Researcher: The target is the molybdopterin synthase sulfur carrier subunit from a Vulcanimicrobiota bacterium: MRRISSDEAHGFPPDVWYMLEPNMKVTVRFFASHREATGCASYGADVPHGACAADVLSQLCETFPRLQPLAHNAAFAINQTQVAPASPLHDGDELAVLPPMAGG

The starting nanobody, numbered sequentially along its chain, is: QVQLVESGGALVQPGGSLRLSCAASGFLLFPLRVRWYRQAPGKEREWVAGMRGMLGRTSYEDSVKGRFTISRDDARNTVYLQMNSLKPEDTAVYYCNVRAGGEYWGQGTQVTVSS

The predicted pose of the binder on its target:
């Protein structure tokens, strides 16, 4: 038996808390090696309010373990504008996870 | 293959400090959300602290804020829990937890705060 009702704030971490409440929806787009690692070009993610681009990728690494080695060098765009990893998302945003800039 | 190993638990006097380690093998901790839990005798397992992914944002249960600090060493693929100003009520088995295609726990490390 879990402590859910009025004890939620005491017994659950903040990042587990959002899984009990409605989240915002973000469409994630994958390219190149990220698309290969997930097996999809587009993915609908439920993420906590206040999440930034890097938070979403971290959550996706739980769903798609093959993204893990690719996370360190990922670049991001929100609604087709390249952004820093700490850039906040809003409900309905599109997040592109992009390969690193330099050729390697 | 995939493994988490906690270490650093010990018997310590009230007011003392300990540093717990959670070392991972078979996967990278850097992009993952890492969580510390504890379970005292006769109590349910409770969340203590967490680190949210690659930016290293941290969160803490109210009773440990200001006393406990979670940190990460990416080169060693290890997350730490620095515990300062320890109290008898901090006595518990401490566990780290990640999700990486499945949910993984270590076997725990015992912290005992007693005179």
């Amino acid at each position: 038996m879990r402590r859910i009702s009025s004890d939620e704030a005491h017994g659950f971490p903040p990042d587990v808390w959002y899984m009990l409440e409605p989240n915002m929806k973000v469409t994630v787009r994958f390219f190149a090696s990220h698309r290969e690692a997930t097996g999809c070009a587009s993915y609908g993610a439920d993420v906590p309010h206040g999440a930034c681009a890097a938070d979403v990728l971290s959550q996706l690494c739980e769903t798609f373990p093959r993204l893990q080695p690719l996370a360190h060098n990922a670049a991001f765009a929100i609604n087709q504008t390249q952004v820093a990893p700490a850039s906040p998302l809003h409900d309905g945003d599109e997040l592109a996870v992009l390969p690193p800039m330099a050729g390697g | 293959q995939v493994q988490l190993v906690e270490s650093g638990g010990a018997l310590v006097q009230p007011g003392g400090s300990l540093r717990l380690s959670c070392a991972a093998s078979g996967f990278l901790l850097f992009p993952l959300r890492v969580r510390w839990y504890r379970q005292a005798p006769g109590k349910e397992r409770e969340w203590v602290a967490g680190m949210r992914g690659m930016l290293g944002r941290t969160s803490y249960e109210d009773s440990v804020k200001g006393r406990f600090t979670i940190s990460r060493d990416d080169a060693r693929n290890t997350v730490y829990l620095q515990m300062n100003s320890l109290k008898p009520e901090d006595t518990a088995v401490y566990y780290c937890n990640v999700r990486a295609g499945g949910e993984y726990w270590g076997q725990g490390t015992q912290v005992t705060v007693s005179s």

Modeller: All structures and changes in binding here are computed rather than measured.

Researcher: What is the effect of G53N, in the binder's CDR2, on binding?

Modeller: Strongly positive, by prediction. The starting design has no reliable placement on the target, whereas N53 rests against target A54 and D55 and hydrogen-bonds to D55. Its short amide probably supplies an anchor that glycine cannot. This becomes the template, the design that receives further edits.

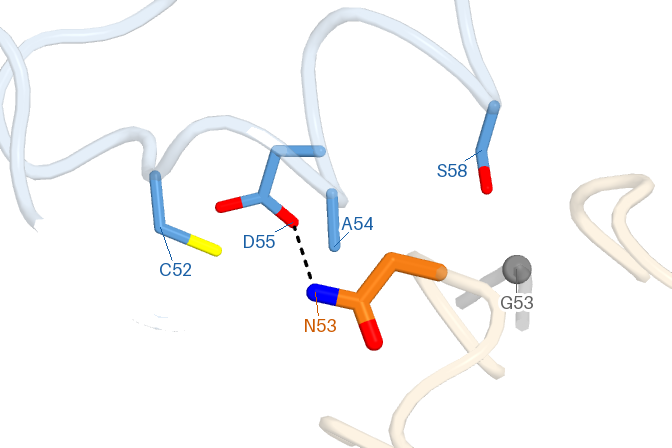
G53N near target C52, A54, D55 and S58, with the old residue gray, the new one orange and target residues blue. Throughout, dashed lines are the polar contacts of just the one model drawn; the text follows the consensus of the predictions, so the two can differ.

Researcher: If E103V is introduced in CDR3, what happens to binding?

Modeller: Predicted binding stays about where it is. Neither glutamate nor valine keeps a steady contact with the target, which may be why the charge is dispensable. The template keeps E103.

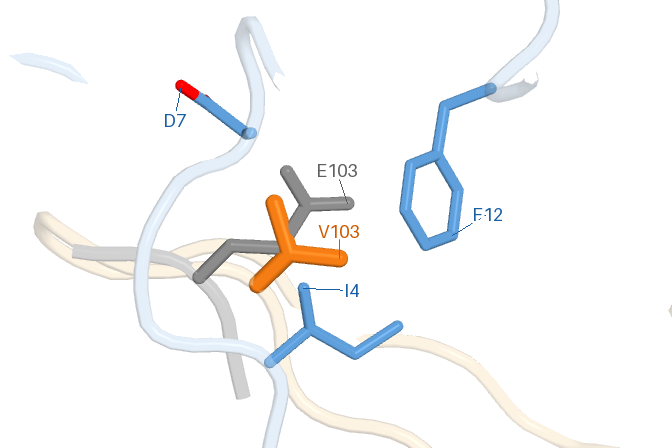
E103V with target I4, D7 and F12.

Researcher: Is the CDR1 variant P31K a poorer binder than the template?

Modeller: Yes, it is predicted to be far poorer. P31 nestles against target C61, Q68 and A71, and its backbone hydrogen-bonds to target S58. With lysine, no dependable pose emerges, suggesting that a long, charged side chain suits this spot badly. P31 stays.

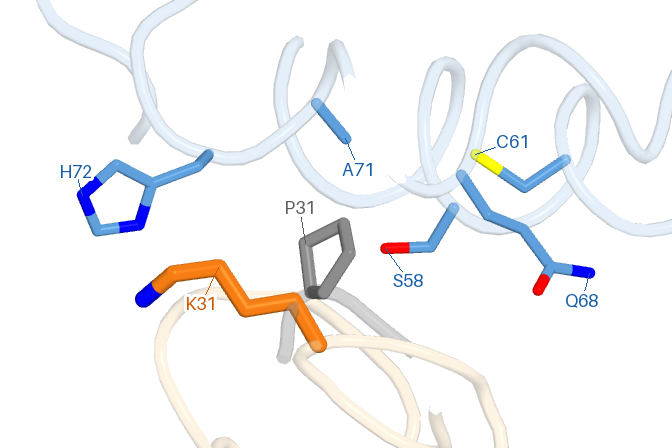
P31K with target S58, C61, Q68, A71 and H72.

Researcher: What is the effect of R33K in CDR1?

Modeller: Negative, as modelled. R33 lies against target W17 and Q59 and hydrogen-bonds to Y18 and Q59, while lysine only grazes target S58 and E62. The binder shifts, losing the backbone hydrogen bonds from its L28 and F30 to target Q68, and the salt bridge from its R57 to target D55. Charge alone seems insufficient in this template, so R33 stays.

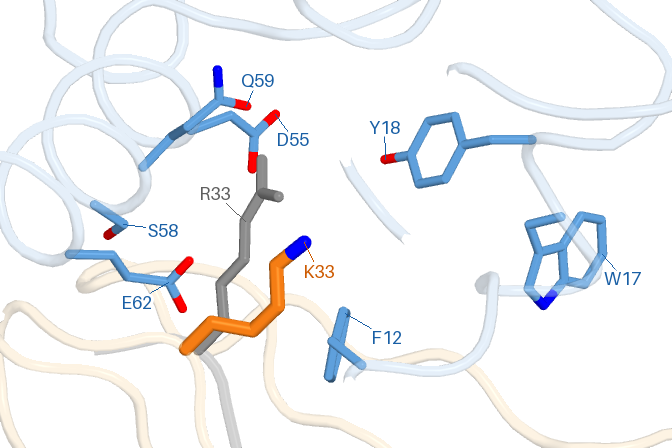
R33K with target F12, W17, Y18, D55, S58, Q59 and E62.

Researcher: What happens if R33S and N53Q go in together?

Modeller: Computed binding falls sharply, and the binder has no convincing placement. Serine lacks arginine's reach toward target Y18 and Q59, and glutamine may hold its amide too far out for target D55. Either edit could be responsible, and neither is kept.

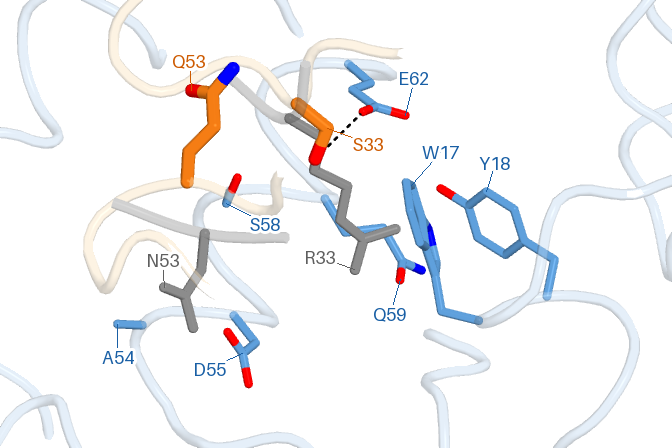
R33S and N53Q with target W17, Y18, A54, D55, S58, Q59 and E62.

Researcher: Does P31V make a poorer binder than the template?

Modeller: No, the prediction is a better one. Valine keeps the backbone hydrogen bond to target S58 and the packing against C61, Q68 and A71. Like proline, and unlike lysine, it is compact and nonpolar, which probably suits this patch.

The pose shifts, bringing binder L28 against target Q68, binder R33 against target E62 and binder W47 against target P13. Binder F30 loses its backbone bond to Q68, and binder M54 loses its contacts with target L57 and S58. The gain may come from this resettling. V31 joins the template.

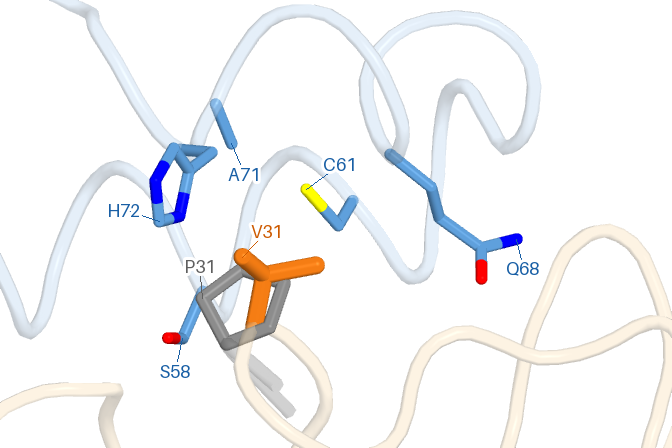
P31V with target S58, C61, Q68, A71 and H72.

Researcher: What is the effect of R57G in CDR2?

Modeller: The expected effect is negative. Arginine's salt bridge to target D55 disappears, and glycine makes no lasting contact. Binder Y37 gains a hydrogen bond to the backbone of target P13 as binder W47 leaves that residue. The lost charge pair is the likely cost, and R57 stays.

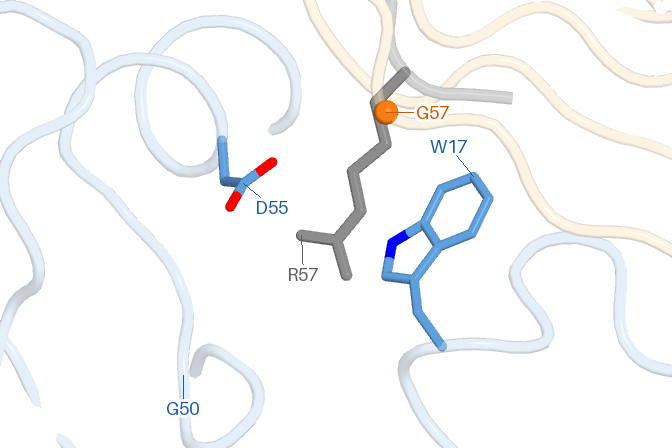
R57G with target W17, G50 and D55.

Researcher: Suppose R33D comes with L55Y in CDR2. What happens to binding?

Modeller: It is predicted to drop steeply, with no reliable pose. Binder R33 lies against target Q59 and E62, where aspartate could be repelled by the glutamate. Binder L55 fits against target A54, P85 and A86, where tyrosine may be too bulky. This round cannot separate the two, and both are discarded.

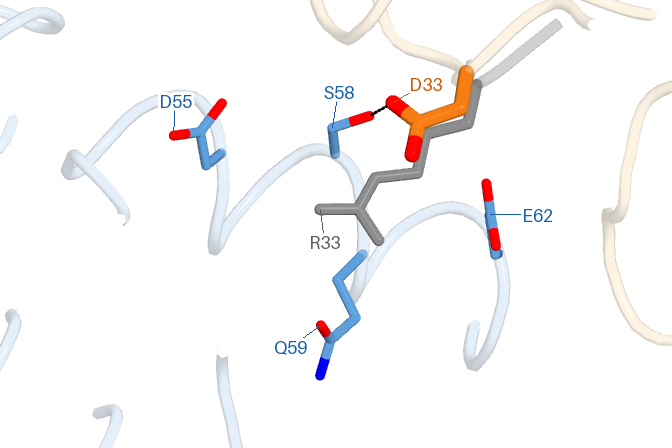
R33D with target D55, S58, Q59 and E62.

Researcher: Is the N53F variant a poorer binder than the template?

Modeller: Yes, far poorer in the prediction, and its placement becomes uncertain. Phenylalanine cannot make asparagine's side-chain hydrogen bond to target D55, and its ring may crowd target A54. N53 stays.

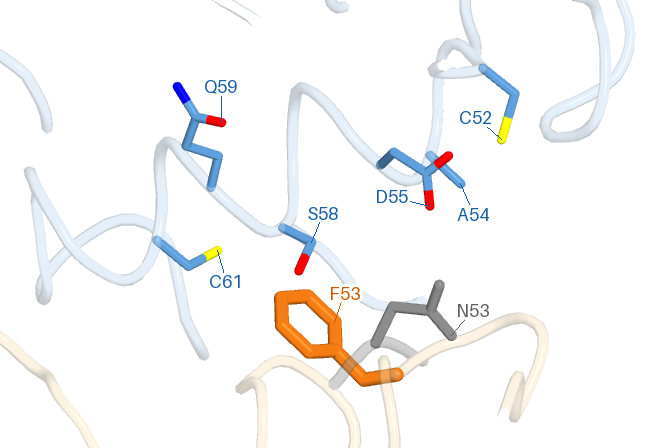
N53F with target C52, A54, D55, S58, Q59 and C61.

Researcher: What is the effect of N53T together with R57E?

Modeller: Strongly negative, as computed, with no trustworthy pose. Both original residues engage target D55. Threonine may not reach it as asparagine does, and glutamate puts a like charge where there was a salt bridge. Their separate shares are unknown, and the template is unchanged.

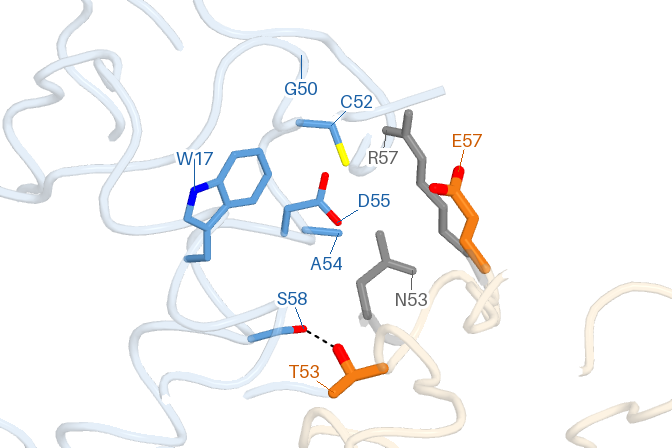
N53T and R57E with target W17, G50, C52, A54, D55 and S58.

Researcher: With F30K in CDR1 and A100P in CDR3, what happens to binding?

Modeller: Modelled binding increases. K30 lies against target H72, as phenylalanine does. Where A100 merely brushes target C61, E62, P65 and Q68, proline packs against P65 and Q68 and may also stiffen the loop. The pose moves, with binder M54 reaching target P85 and binder L32 leaving target C61. Neither edit can be credited alone, and both enter the template.

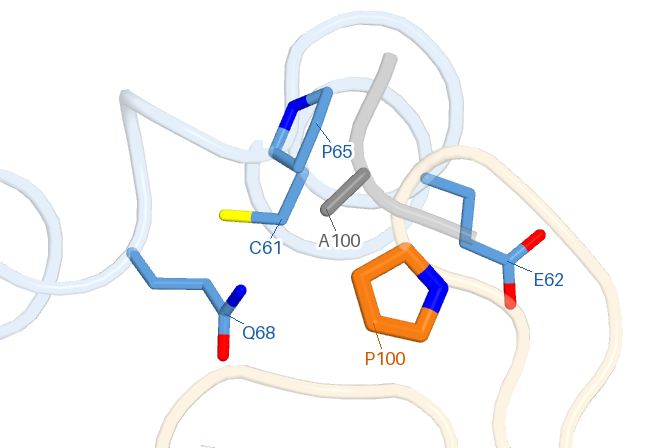
A100P with target C61, E62, P65 and Q68.

Researcher: Do R35Y in CDR1 and M54F in CDR2 make a poorer binder?

Modeller: Yes, a far poorer one is predicted. R35 forms a salt bridge with target E62, while tyrosine lies against target P13 instead. F54 keeps methionine's partners, target A54, F76 and P85. As the pose shifts, binder L32 regains target C61, but binder L28, R52 and P100 lose packing on target Q68, D55 and P65, respectively. The missing salt bridge is a plausible cause, though the rigid ring at 54 could contribute. Neither edit is kept.

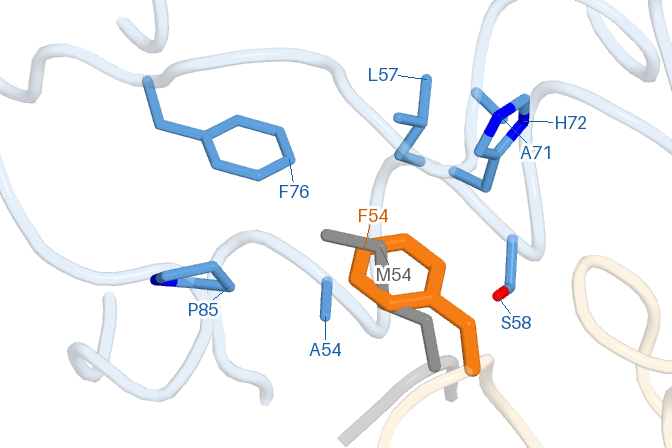
M54F with target A54, L57, S58, A71, H72, F76 and P85.

Researcher: What is the effect of E103G?

Modeller: Strongly negative, by prediction. E103 has no steady target contact, and glycine only skims target F12. Binder M54 loses target F76 and P85, and binder P100 loses target P65, while binder L32, R33 and Y37 gain contacts with target C61, Y18 and P13, respectively. The contacts at 103 do not explain so large a drop. Since valine is tolerated in an earlier template, glycine's flexibility may be unsettling CDR3. E103 stays.

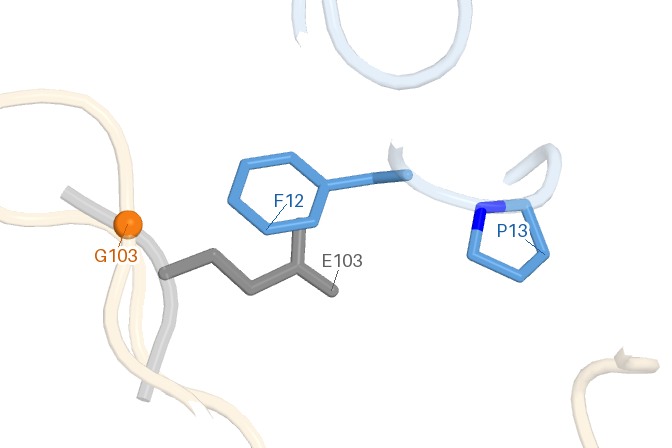
E103G with target F12 and P13.

Researcher: If N53Q and P100L are introduced, what happens?

Modeller: Predicted binding decreases greatly. Q53 rests on target S58, giving up asparagine's packing on target A54 and D55 and its hydrogen bond to D55. Leucine retains proline's partners, target P65 and Q68. Binder L28 and L32 also lose packing on Q68, and binder K30 leaves target H72. The contacts point toward N53Q, but it is not isolated here. Both edits are dropped.

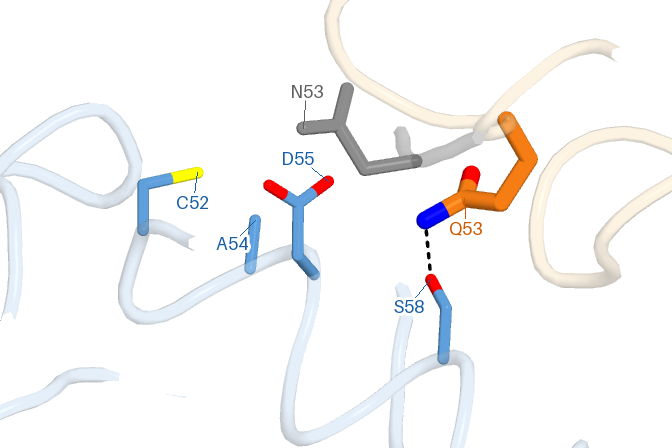
N53Q with target C52, A54, D55 and S58.

Researcher: Is the M54Y variant a poorer binder than the template?

Modeller: Yes, poorer as modelled. Tyrosine keeps target A54 but trades F76 and P85 for H72. The pose shifts, and binder R57 gains packing on target D55 and a hydrogen bond to the backbone of target G50. Flexible methionine probably fits the nonpolar patch better than a rigid ring with a hydroxyl. M54 stays.

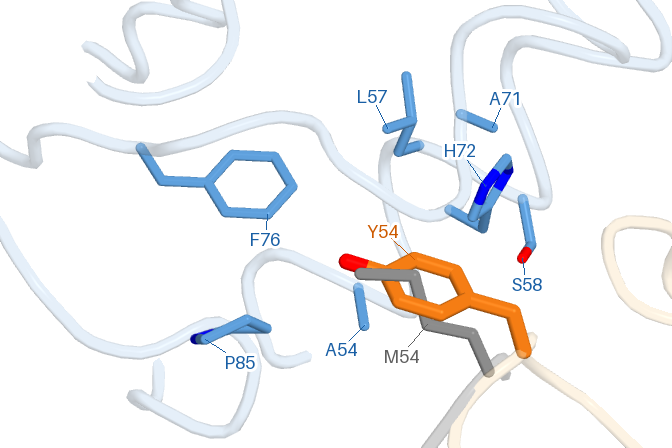
M54Y with target A54, L57, S58, A71, H72, F76 and P85.

Researcher: What is the effect of R33K on the current template?

Modeller: About neutral, as computed. Lysine still lies against target Q59 but loses arginine's packing and salt bridge with target E62. Binder R35 also pairs with E62 in this template, which may cushion the loss. Arginine here also lacks the hydrogen bonds to target Y18 and Q59 seen in round four, perhaps explaining why the same edit costs more there. The template keeps R33.

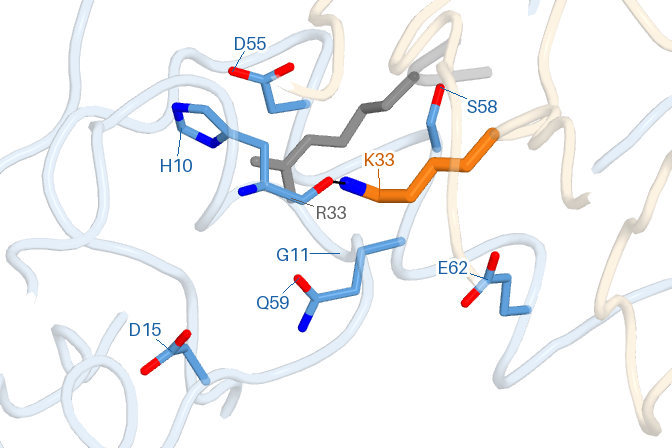
R33K with target H10, G11, D15, D55, S58, Q59 and E62.

Researcher: Which design comes out best overall?

Modeller: The one carrying F30K, P31V, G53N and A100P, which has a confidently modelled interface and is predicted to bind far better than the start: QVQLVESGGALVQPGGSLRLSCAASGFLLKVLRVRWYRQAPGKEREWVAGMRNMLGRTSYEDSVKGRFTISRDDARNTVYLQMNSLKPEDTAVYYCNVRPGGEYWGQGTQVTVSS

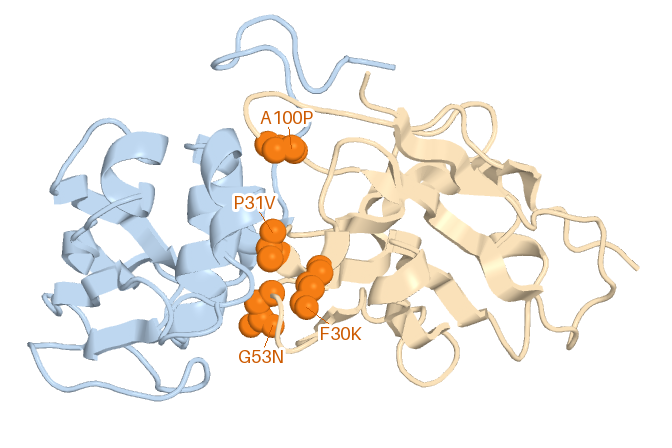
The whole final complex, with the target pale blue, the binder pale orange and side chains that differ from the start as orange spheres.

Researcher: What does this target want from a binder?

Modeller: The predictions favor positive charges facing its acidic residues: binder R52 and R57 at target D55, binder R33 and R35 at target E62, and binder R99 at target D15. They also favor asparagine at binder position 53, whose short amide hydrogen-bonds to D55.

Around these anchors, they favor well-fitted nonpolar side chains. Compact binder V31 sits against target Q68, A71 and H72, while binder M54 and L55 together cover target A54, F76, P85 and A86. Binder K30 and P100 are supported only as a pair. Backbone hydrogen bonds tie binder L28, V31 and G101 to target Q68, S58 and E62, respectively.

On the binder, the predictions argue against lysine at 31, aromatic rings at 53 or 54, and glycine at 57 or 103. Acidic residues facing target D55 or E62 also look unfavorable, though that evidence comes from paired edits. Even lysine for arginine at 33 is tolerated in one template and costly in another.